# Fitting an antibody to a charged, loop-rich lipoprotein surface

How does a binder grip a surface where acids and lysines sit among nonpolar side chains? Charges need partners when they lose water, while nonpolar groups need close cover. This mostly loop-built site on a lipoprotein with a Yx(FWY)xxD motif poses both problems.

Target sequence: MRKYIAATLALSAAALFSAGAQAQAVKTQDGVLVNSAGMTLYTFDKDAGGKSACNDQCAKLWPPVMASADAKPMGDLTVITRDDGSKQWASKGKPLYTFSKDAKAGDKSGDNFKDVWHAAKP

Starting antibody Fv: VH: EVQLVQSGAEVKKPGESLKISCKGSGYIDTLYFIGWVRQMPGKGLEWMGMIYALRSKIYYSEKFKVQVTISADKSISTAYLQWSSLKASDTAMYYCARDDVYSEGAYQYWGQGTLVTVSS VL: DIVMTQTPLSLSVTPGQPASISCRSSQSVEDKFGFKYLHWYLQKPGQSPQLLIYEASNRASGVPDRFSGSGSGTDFTLKISRVEAEDVGVYYCMQSLTSVFTFGQGTKVEIK

Computed backbone of the complex, before any changes:
């Protein structure tokens, strides 16, 4: 009966698709964007035109979410080029950052910092 | 290049209205706070308030919040300081200033100032 | 409002000698992360103010390294290691911890 073979192949195919969900650089958790470690991601109001204004000392406080040289756009996620040539993830055209003062996953200490930094939402 | 260009000097009588302007270089300046600072003749600097046009945030010093109105027109990158009824004590130099990328209170860019003289 | 008090209110300095200006706030101008919302400005005669030091100790772009800032909490200091003729003017501290900023009274620096 084809039924037993089809059932086995369907389970195998489902297992194969589960491997593709790992290692996302940017994901949604509890209504905000987080990195692979679960650290909250932020956007900066002073970024414009898909360009980061946050360099040097700003980038030490708000580390950019770095993308690999071969990273490809996915959904609302795109890749921008920083002034130094490195690649950074962006969501809906807004470059993404972590906050160096967040101690652990789930911290959102950077939200509304000085009115210009905001937790990124999907 | 960031430049803040203020409107020209004003000579007014008590009770008259006045609106002075601070024009930025372009759209990028609307992403920053624009502050207003008073300097009375021979005196120090006094912070009056600031506007963040992108998020429609306006903050006032308690001293000035009922005396002036701060506003902006994003489409022309211009902030305004306005009096409905000037007093002789409003005679002063008025500066606008824009914050830096790193800190909203770090005024890296200043206008040239607008001298307002209010006398009978 | 946070009150900012500068001392001295005036200085007369021989060229090449150091100068030191104190700024004291009525409450801490540090946030819970340790950021120090204290800035220093110079207004040279007939000019708009210019930023010297931001966040207590960071020199603004183009500011010579003879200018340095230090301090924490309520007590801050601006130092000029060797005063030059171009350093004449009025120095102001300013706090930006709250959404209502305040300046100190100013310290006039003159060359004698």
């Amino acid at each position: 009966m084809r039924k037993y073979i089809a059932a086995t192949l369907a389970l195998s195919a489902a297992a194969l698709f589960s491997a593709g969900a790992q290692a996302q650089a940017v994901k949604t958790q509890d209504g905000v964007l987080v990195n692979s470690a679960g650290m909250t991601l932020y956007t900066f109001d002073k970024d414009a035109g898909g360009k980061s204004a946050c360099n040097d000392q700003c980038a030490k406080l708000w580390p950019p979410v770095m993308a690999s040289a071969d990273a490809k756009p996915m959904g609302d996620l795109t890749v921008i080029t920083r002034d130094d040539g490195s690649k950074q993830w962006a969501s809906k055209g807004k470059p993404l950052y972590t906050f160096s003062k967040d101690a652990k996953a789930g911290d959102k200490s950077g939200d509304n910092f000085k009115d210009v930094w905001h937790a990124a939402k999907p | 290049e960031v430049q803040l260009v203020q409107s020209g000097a004003e000579v007014k009588k008590p009770g008259e209205s006045l609106k002075i302007s601070c024009k930025g270089s372009g759209y990028i300046d609307t992403l920053y706070f624009i502050g207003w600072v008073r300097q009375m003749p021979g005196k120090g600097l006094e912070w009056m308030g600031m506007i963040y046009a992108l998020r429609s945030k306006i903050y006032y010093s308690e001293k000035f919040k009922v005396q002036v109105t701060i506003s902006a027109d994003k489409s022309i990158s211009t902030a305004y300081l306005q009096w409905s009824s000037l007093k002789a004590s409003d005679t002063a130099m008025y500066y606008c200033a824009r914050d830096d990328v790193y800190s909203e209170g770090a005024y890296q860019y200043w206008g040239q100032g607008t001298l307002v003289t209010v006398s009978s | 409002d946070i009150v900012m008090t500068q001392t001295p209110l005036s200085l007369s300095v021989t060229p090449g000698q150091p100068a030191s200006i104190s700024c004291r706030s009525s409450q801490s101008v540090e946030d819970k992360f340790g950021f120090k919302y204290l800035h220093w400005y110079l207004q040279k005669p007939g000019q708009s103010p210019q930023l010297l030091i931001y966040e207590a100790s960071n020199r603004a772009s183009g500011v010579p390294d003879r200018f340095s800032g230090s301090g924490s909490g309520t007590d801050f200091t601006l130092k000029i290691s060797r005063v030059e003729a171009e350093d004449v003017g009025v120095y102001y501290c300013m706090q930006s911890l709250t959404s209502v900023f305040t300046f100190g009274q100013g310290t006039k620096v003159e060359i004698k």

Structures and binding effects alike are computed estimates, untested by experiment. Numbering is sequential along each chain. Binder residues are marked VH or VL, and unmarked residues are the target's. Each step edits the best design so far, called the reference.

## VH R55→H and VL S96→Q

What do histidine in CDR-H2 and glutamine in CDR-L3 bring? Predicted binding is far weaker, so both are dropped. VH R55 salt-bridges D45 and hydrogen-bonds to H118, while VL S96 makes a backbone hydrogen bond with K114. The shorter, mostly neutral histidine probably loses the bridge, but the new pose is uncertain and neither edit is isolated.

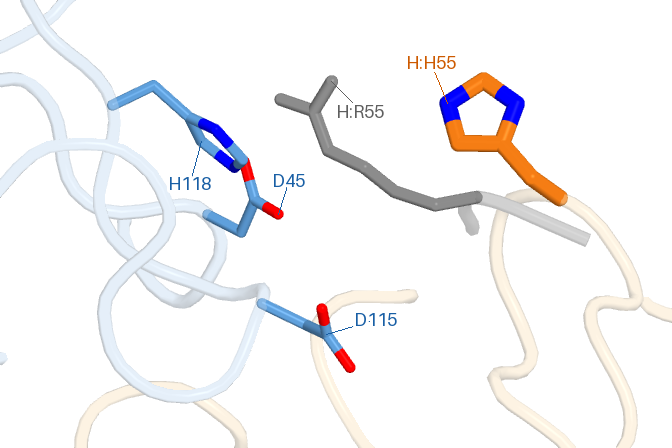
VH R55→H is overlaid on the reference pose, with the old side chain gray, the new one orange, and target D45, D115 and H118 blue. Dashes in these pictures mark polar contacts in a single prediction; the text goes by what most predictions agree on, which may be fewer bonds.

## VL F33→Q

Can glutamine replace this CDR-L1 phenylalanine? The variant is expected to be a much weaker binder and is discarded. VL F33 nestles against F99, K101, S109 and F113. No reliable pose emerges, though a polar amide plausibly covers that patch poorly.

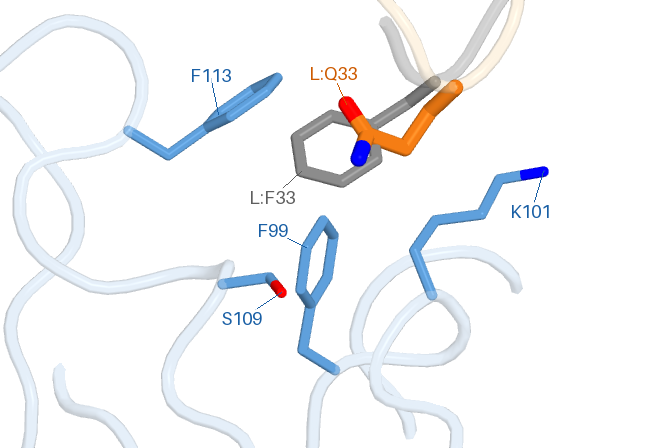
VL F33→Q is overlaid on the reference pose beside target F99, K101, S109 and F113.

## VH I28→L

Does moving a methyl branch in CDR-H1 matter? It brings a large predicted loss, and the reference stands. VH I28 only grazes A48, and the variant cannot be placed reliably, so contacts leave this unexplained.

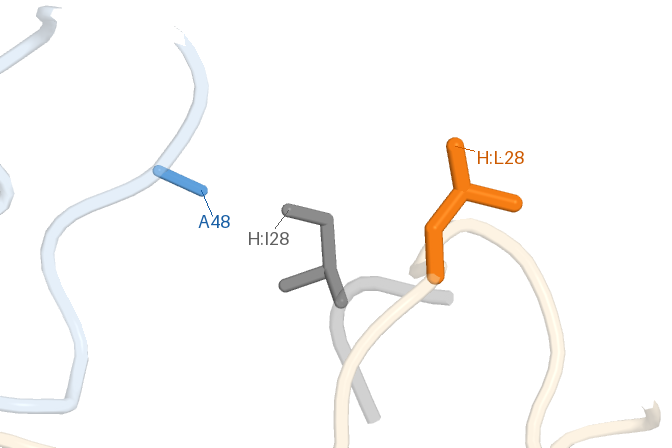
VH I28→L is overlaid on the reference pose near target A48.

## VH L31→D and VL F35→Q

What if CDR-H1 and CDR-L1 each turn more polar? The modelled interface deteriorates sharply, and neither edit stays. VH L31 leans on K46, and VL F35 on L61, K101 and F113. Lost nonpolar cover at either position could be responsible, but the new geometry is uncertain.

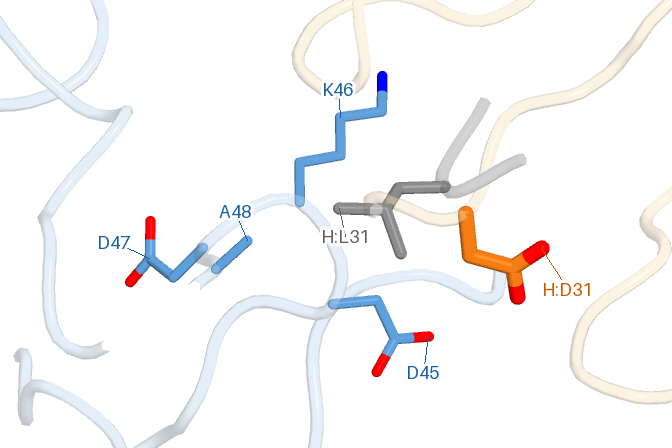
VH L31→D is overlaid on the reference pose beside target D45, K46, D47 and A48.

## VL F33→L

How does leucine fare in place of this ring? Predicted binding is weaker, so phenylalanine remains. The loss is smaller than with glutamine, suggesting that the patch around F99 and F113 rewards both nonpolar character and a broad ring, though no dependable pose confirms it.

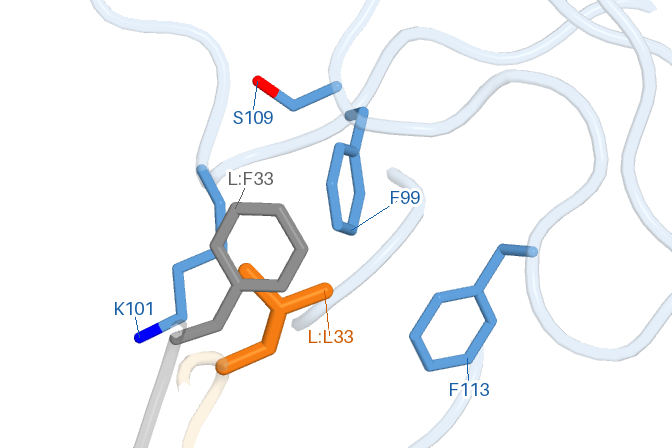
VL F33→L appears with target F99, K101, S109 and F113.

## VH Y52→P and VL S96→D

What follows from proline in CDR-H2 and aspartate in CDR-L3? A large predicted loss rules out the pair. VH Y52 hydrogen-bonds to D45 and rests against V116. Proline lacks its hydroxyl and aromatic ring, while aspartate might disturb the backbone bond between VL S96 and K114. The unresolved pose cannot separate these possibilities.

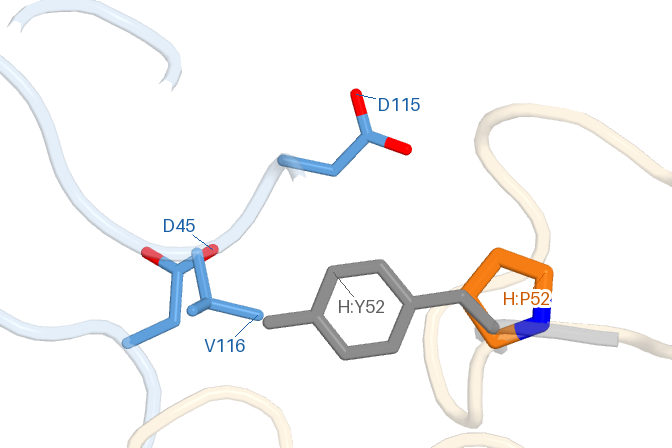
VH Y52→P is overlaid on the reference pose near target D45, D115 and V116.

## VH E104→P and VL Y37→W

What about proline in CDR-H3 and tryptophan in CDR-L1? The modelled interface improves, and this becomes the reference. Both positions still press against K114, and VL W37 also reaches F113. The larger ring may add cover and proline may steady its loop, but their contributions are not separated.

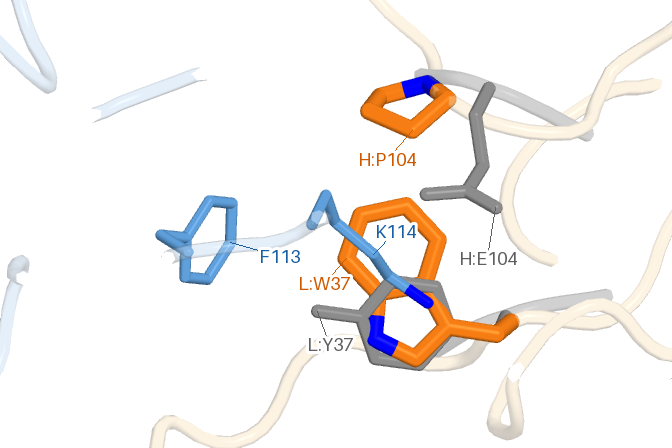
VL Y37→W and VH E104→P appear with target F113 and K114.

## VH Y32→F

Does removing this CDR-H1 hydroxyl matter? Predicted binding is weaker, so tyrosine stays. VH F32 still meets K46 and adds D45, but neighbouring VH L31 loses its contact with K46. The hydroxyl may help seat the loop against this charged stretch.

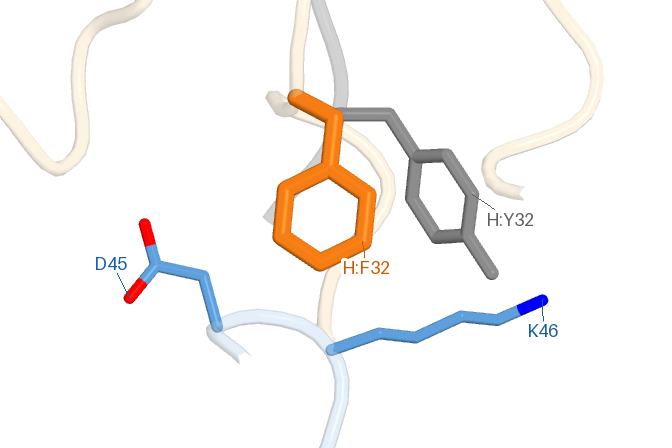
VH Y32→F appears beside target D45 and K46.

## VH Y52→V and VH D99→W

What happens when a CDR-H2 residue shrinks and a CDR-H3 residue grows? A far weaker binder is expected, and the reference holds. Valine cannot reproduce the hydrogen bond from VH Y52 to D45, nor tryptophan the salt bridge from VH D99 to K46. Either loss could matter, and the new pose is unclear.

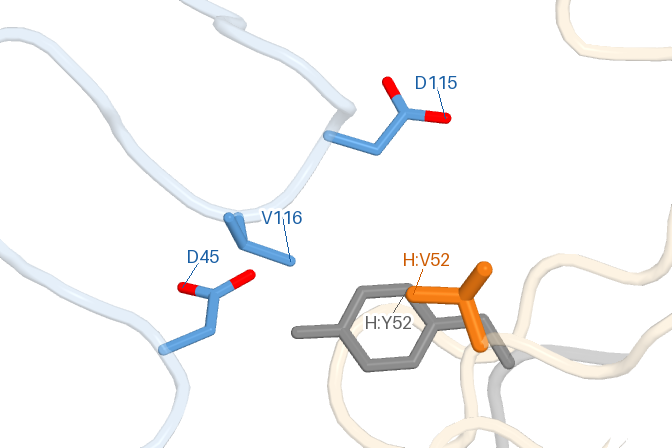
VH Y52→V appears with target D45, D115 and V116.

## VH I28→L and VH L31→S

How does the CDR-H1 leucine edit behave with a serine nearby? Predicted binding is essentially unchanged, so neither is adopted. VH L28 now rests on A48, while VH S31 trades packing on K46 and A48 for a backbone hydrogen bond with K46. These shifts may offset each other, and leucine's earlier loss seems to depend on context.

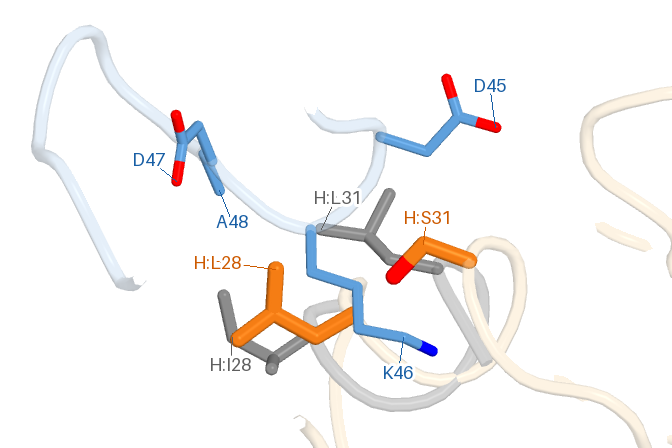
VH L31→S and VH I28→L appear with target D45, K46, D47 and A48.

## VL F35→L

Can leucine replace the other CDR-L1 phenylalanine? It gives a predicted gain and joins the reference. VL L35 keeps the contacts with L61 and F113, while VL F33 gains a backbone hydrogen bond with K101. A smaller nonpolar side chain may let the loop settle closer.

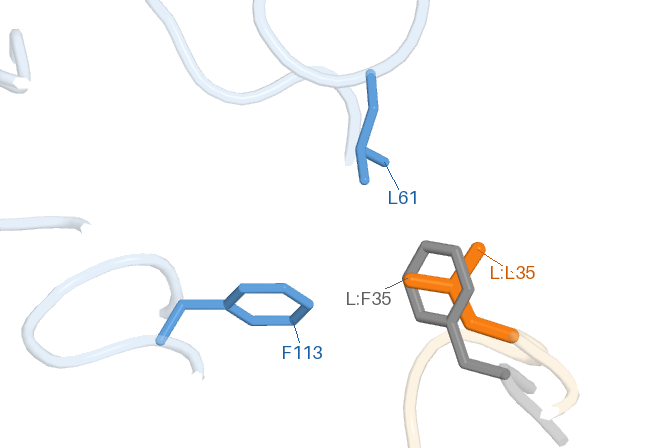
VL F35→L appears beside target L61 and F113.

## VH D29→F and VH Q108→A

What comes of making CDR-H1 and CDR-H3 less polar? Predicted binding is stronger, and both edits carry forward. Neither position steadily touches the target before or after. Elsewhere, VH V101 loosens from F44 and A53, and VL L35 from L61. Contacts do not explain the gain, which might reflect loop shape.

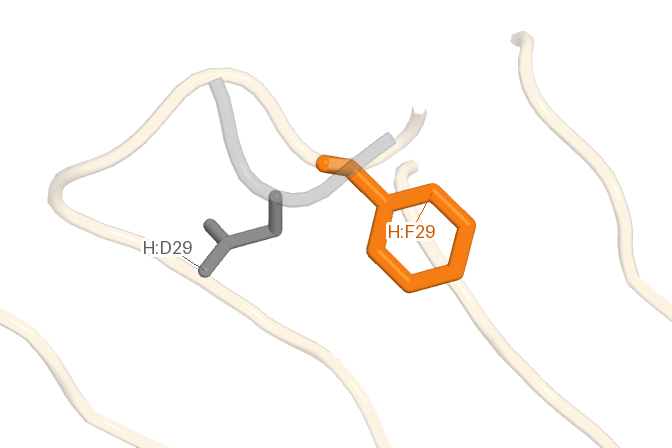
VH D29→F is shown with no target residue close enough to draw.

## VH V101→E

How does an added acid fare in CDR-H3? The modelled interface deteriorates, so valine stays. VH V101 brushes F44, K46 and A53, whereas glutamate skims only the first two and forms no salt bridge. An unpaired charge may be the cost, even though VL L35 regains L61.

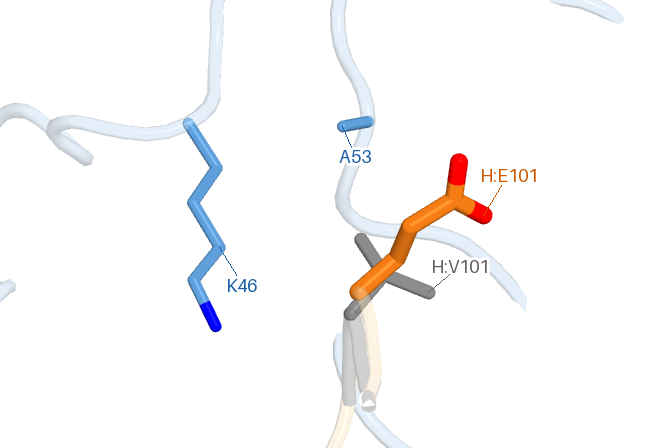
VH V101→E appears with target K46 and A53.

## VH V101→P and VL F33→Y

And proline there, together with tyrosine in CDR-L1? The predicted loss is large, and both are dropped. VH P101 only brushes F44 and K46. VL Y33 keeps most of phenylalanine's contacts but loses S109, while VL L35 regains L61. The hydroxyl may fit poorly, or proline may distort CDR-H3.

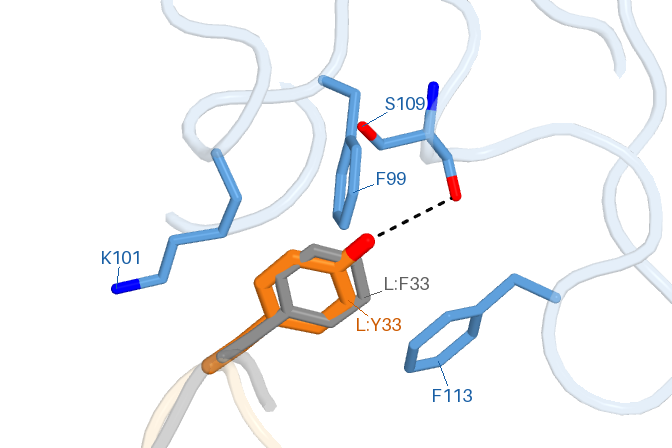
VL F33→Y appears with target F99, K101, S109 and F113.

## VH Y32→W

What does a larger ring do in CDR-H1? This variant is expected to be a weaker binder and is set aside. VH W32 still lies against K46, but that lysine loses its salt bridge with VH D99 and backbone hydrogen bond with VH D100. Those losses apparently outweigh a new backbone bond at VH L31 and renewed packing by VH V101.

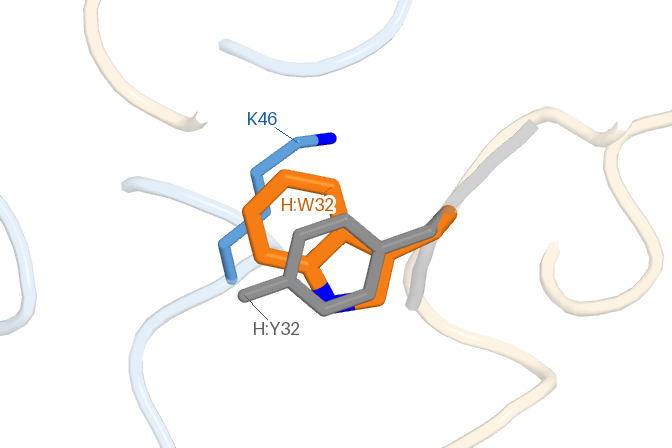
VH Y32→W appears beside target K46.

## VH Y52→K and VH R55→N

Can the positive charge move within CDR-H2? Predicted binding is far weaker, leaving the reference in place. VH K52 salt-bridges D45 and hydrogen-bonds to the D115 backbone, but tyrosine's packing disappears. VH N55 holds neither D45 nor H118, and VH L54 slips off D45. A replacement salt bridge seems insufficient for this network.

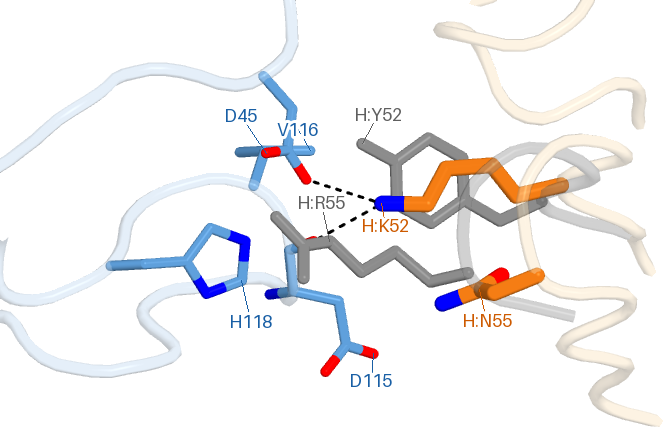
VH Y52→K and VH R55→N appear with target D45, D115, V116 and H118.

## What this target wants

The best design in the series carries VH D29→F, VH E104→P, VH Q108→A, VL F35→L and VL Y37→W, and its predicted binding is far stronger than the start's.

Final sequence: VH: EVQLVQSGAEVKKPGESLKISCKGSGYIFTLYFIGWVRQMPGKGLEWMGMIYALRSKIYYSEKFKVQVTISADKSISTAYLQWSSLKASDTAMYYCARDDVYSPGAYAYWGQGTLVTVSS VL: DIVMTQTPLSLSVTPGQPASISCRSSQSVEDKFGLKWLHWYLQKPGQSPQLLIYEASNRASGVPDRFSGSGSGTDFTLKISRVEAEDVGVYYCMQSLTSVFTFGQGTKVEIK

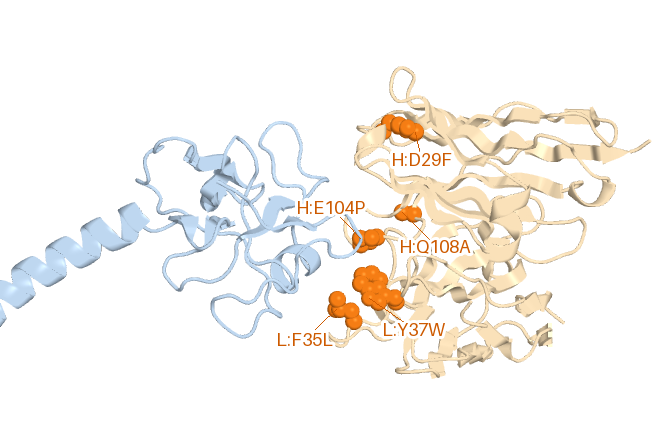
The final complex shows the target in pale blue, the binder in pale orange, and side chains that differ from the start as orange spheres.

On the charged side, the predictions favor polar bonds supported by packing. VH Y52 and VH R55 hold D45, with arginine also reaching H118, while VH F33 and VH Y59 meet D115. K46 takes a salt bridge from VH D99, a backbone bond with VH D100, and cover from VH L31 and VH Y32, where tyrosine outperforms both other rings tried.

Around F113 and K114, they favor nonpolar side chains sized to each position: the phenyl ring of VL F33, the smaller VL L35, and VL W37 together with VH P104. VH F29 and VH A108 are favored as a pair, without steady target contact.

The predictions argue against polar replacements for VL F33, an acid replacing VH V101, and edits that dismantle the networks around D45 and K46, even when new contacts appear in exchange.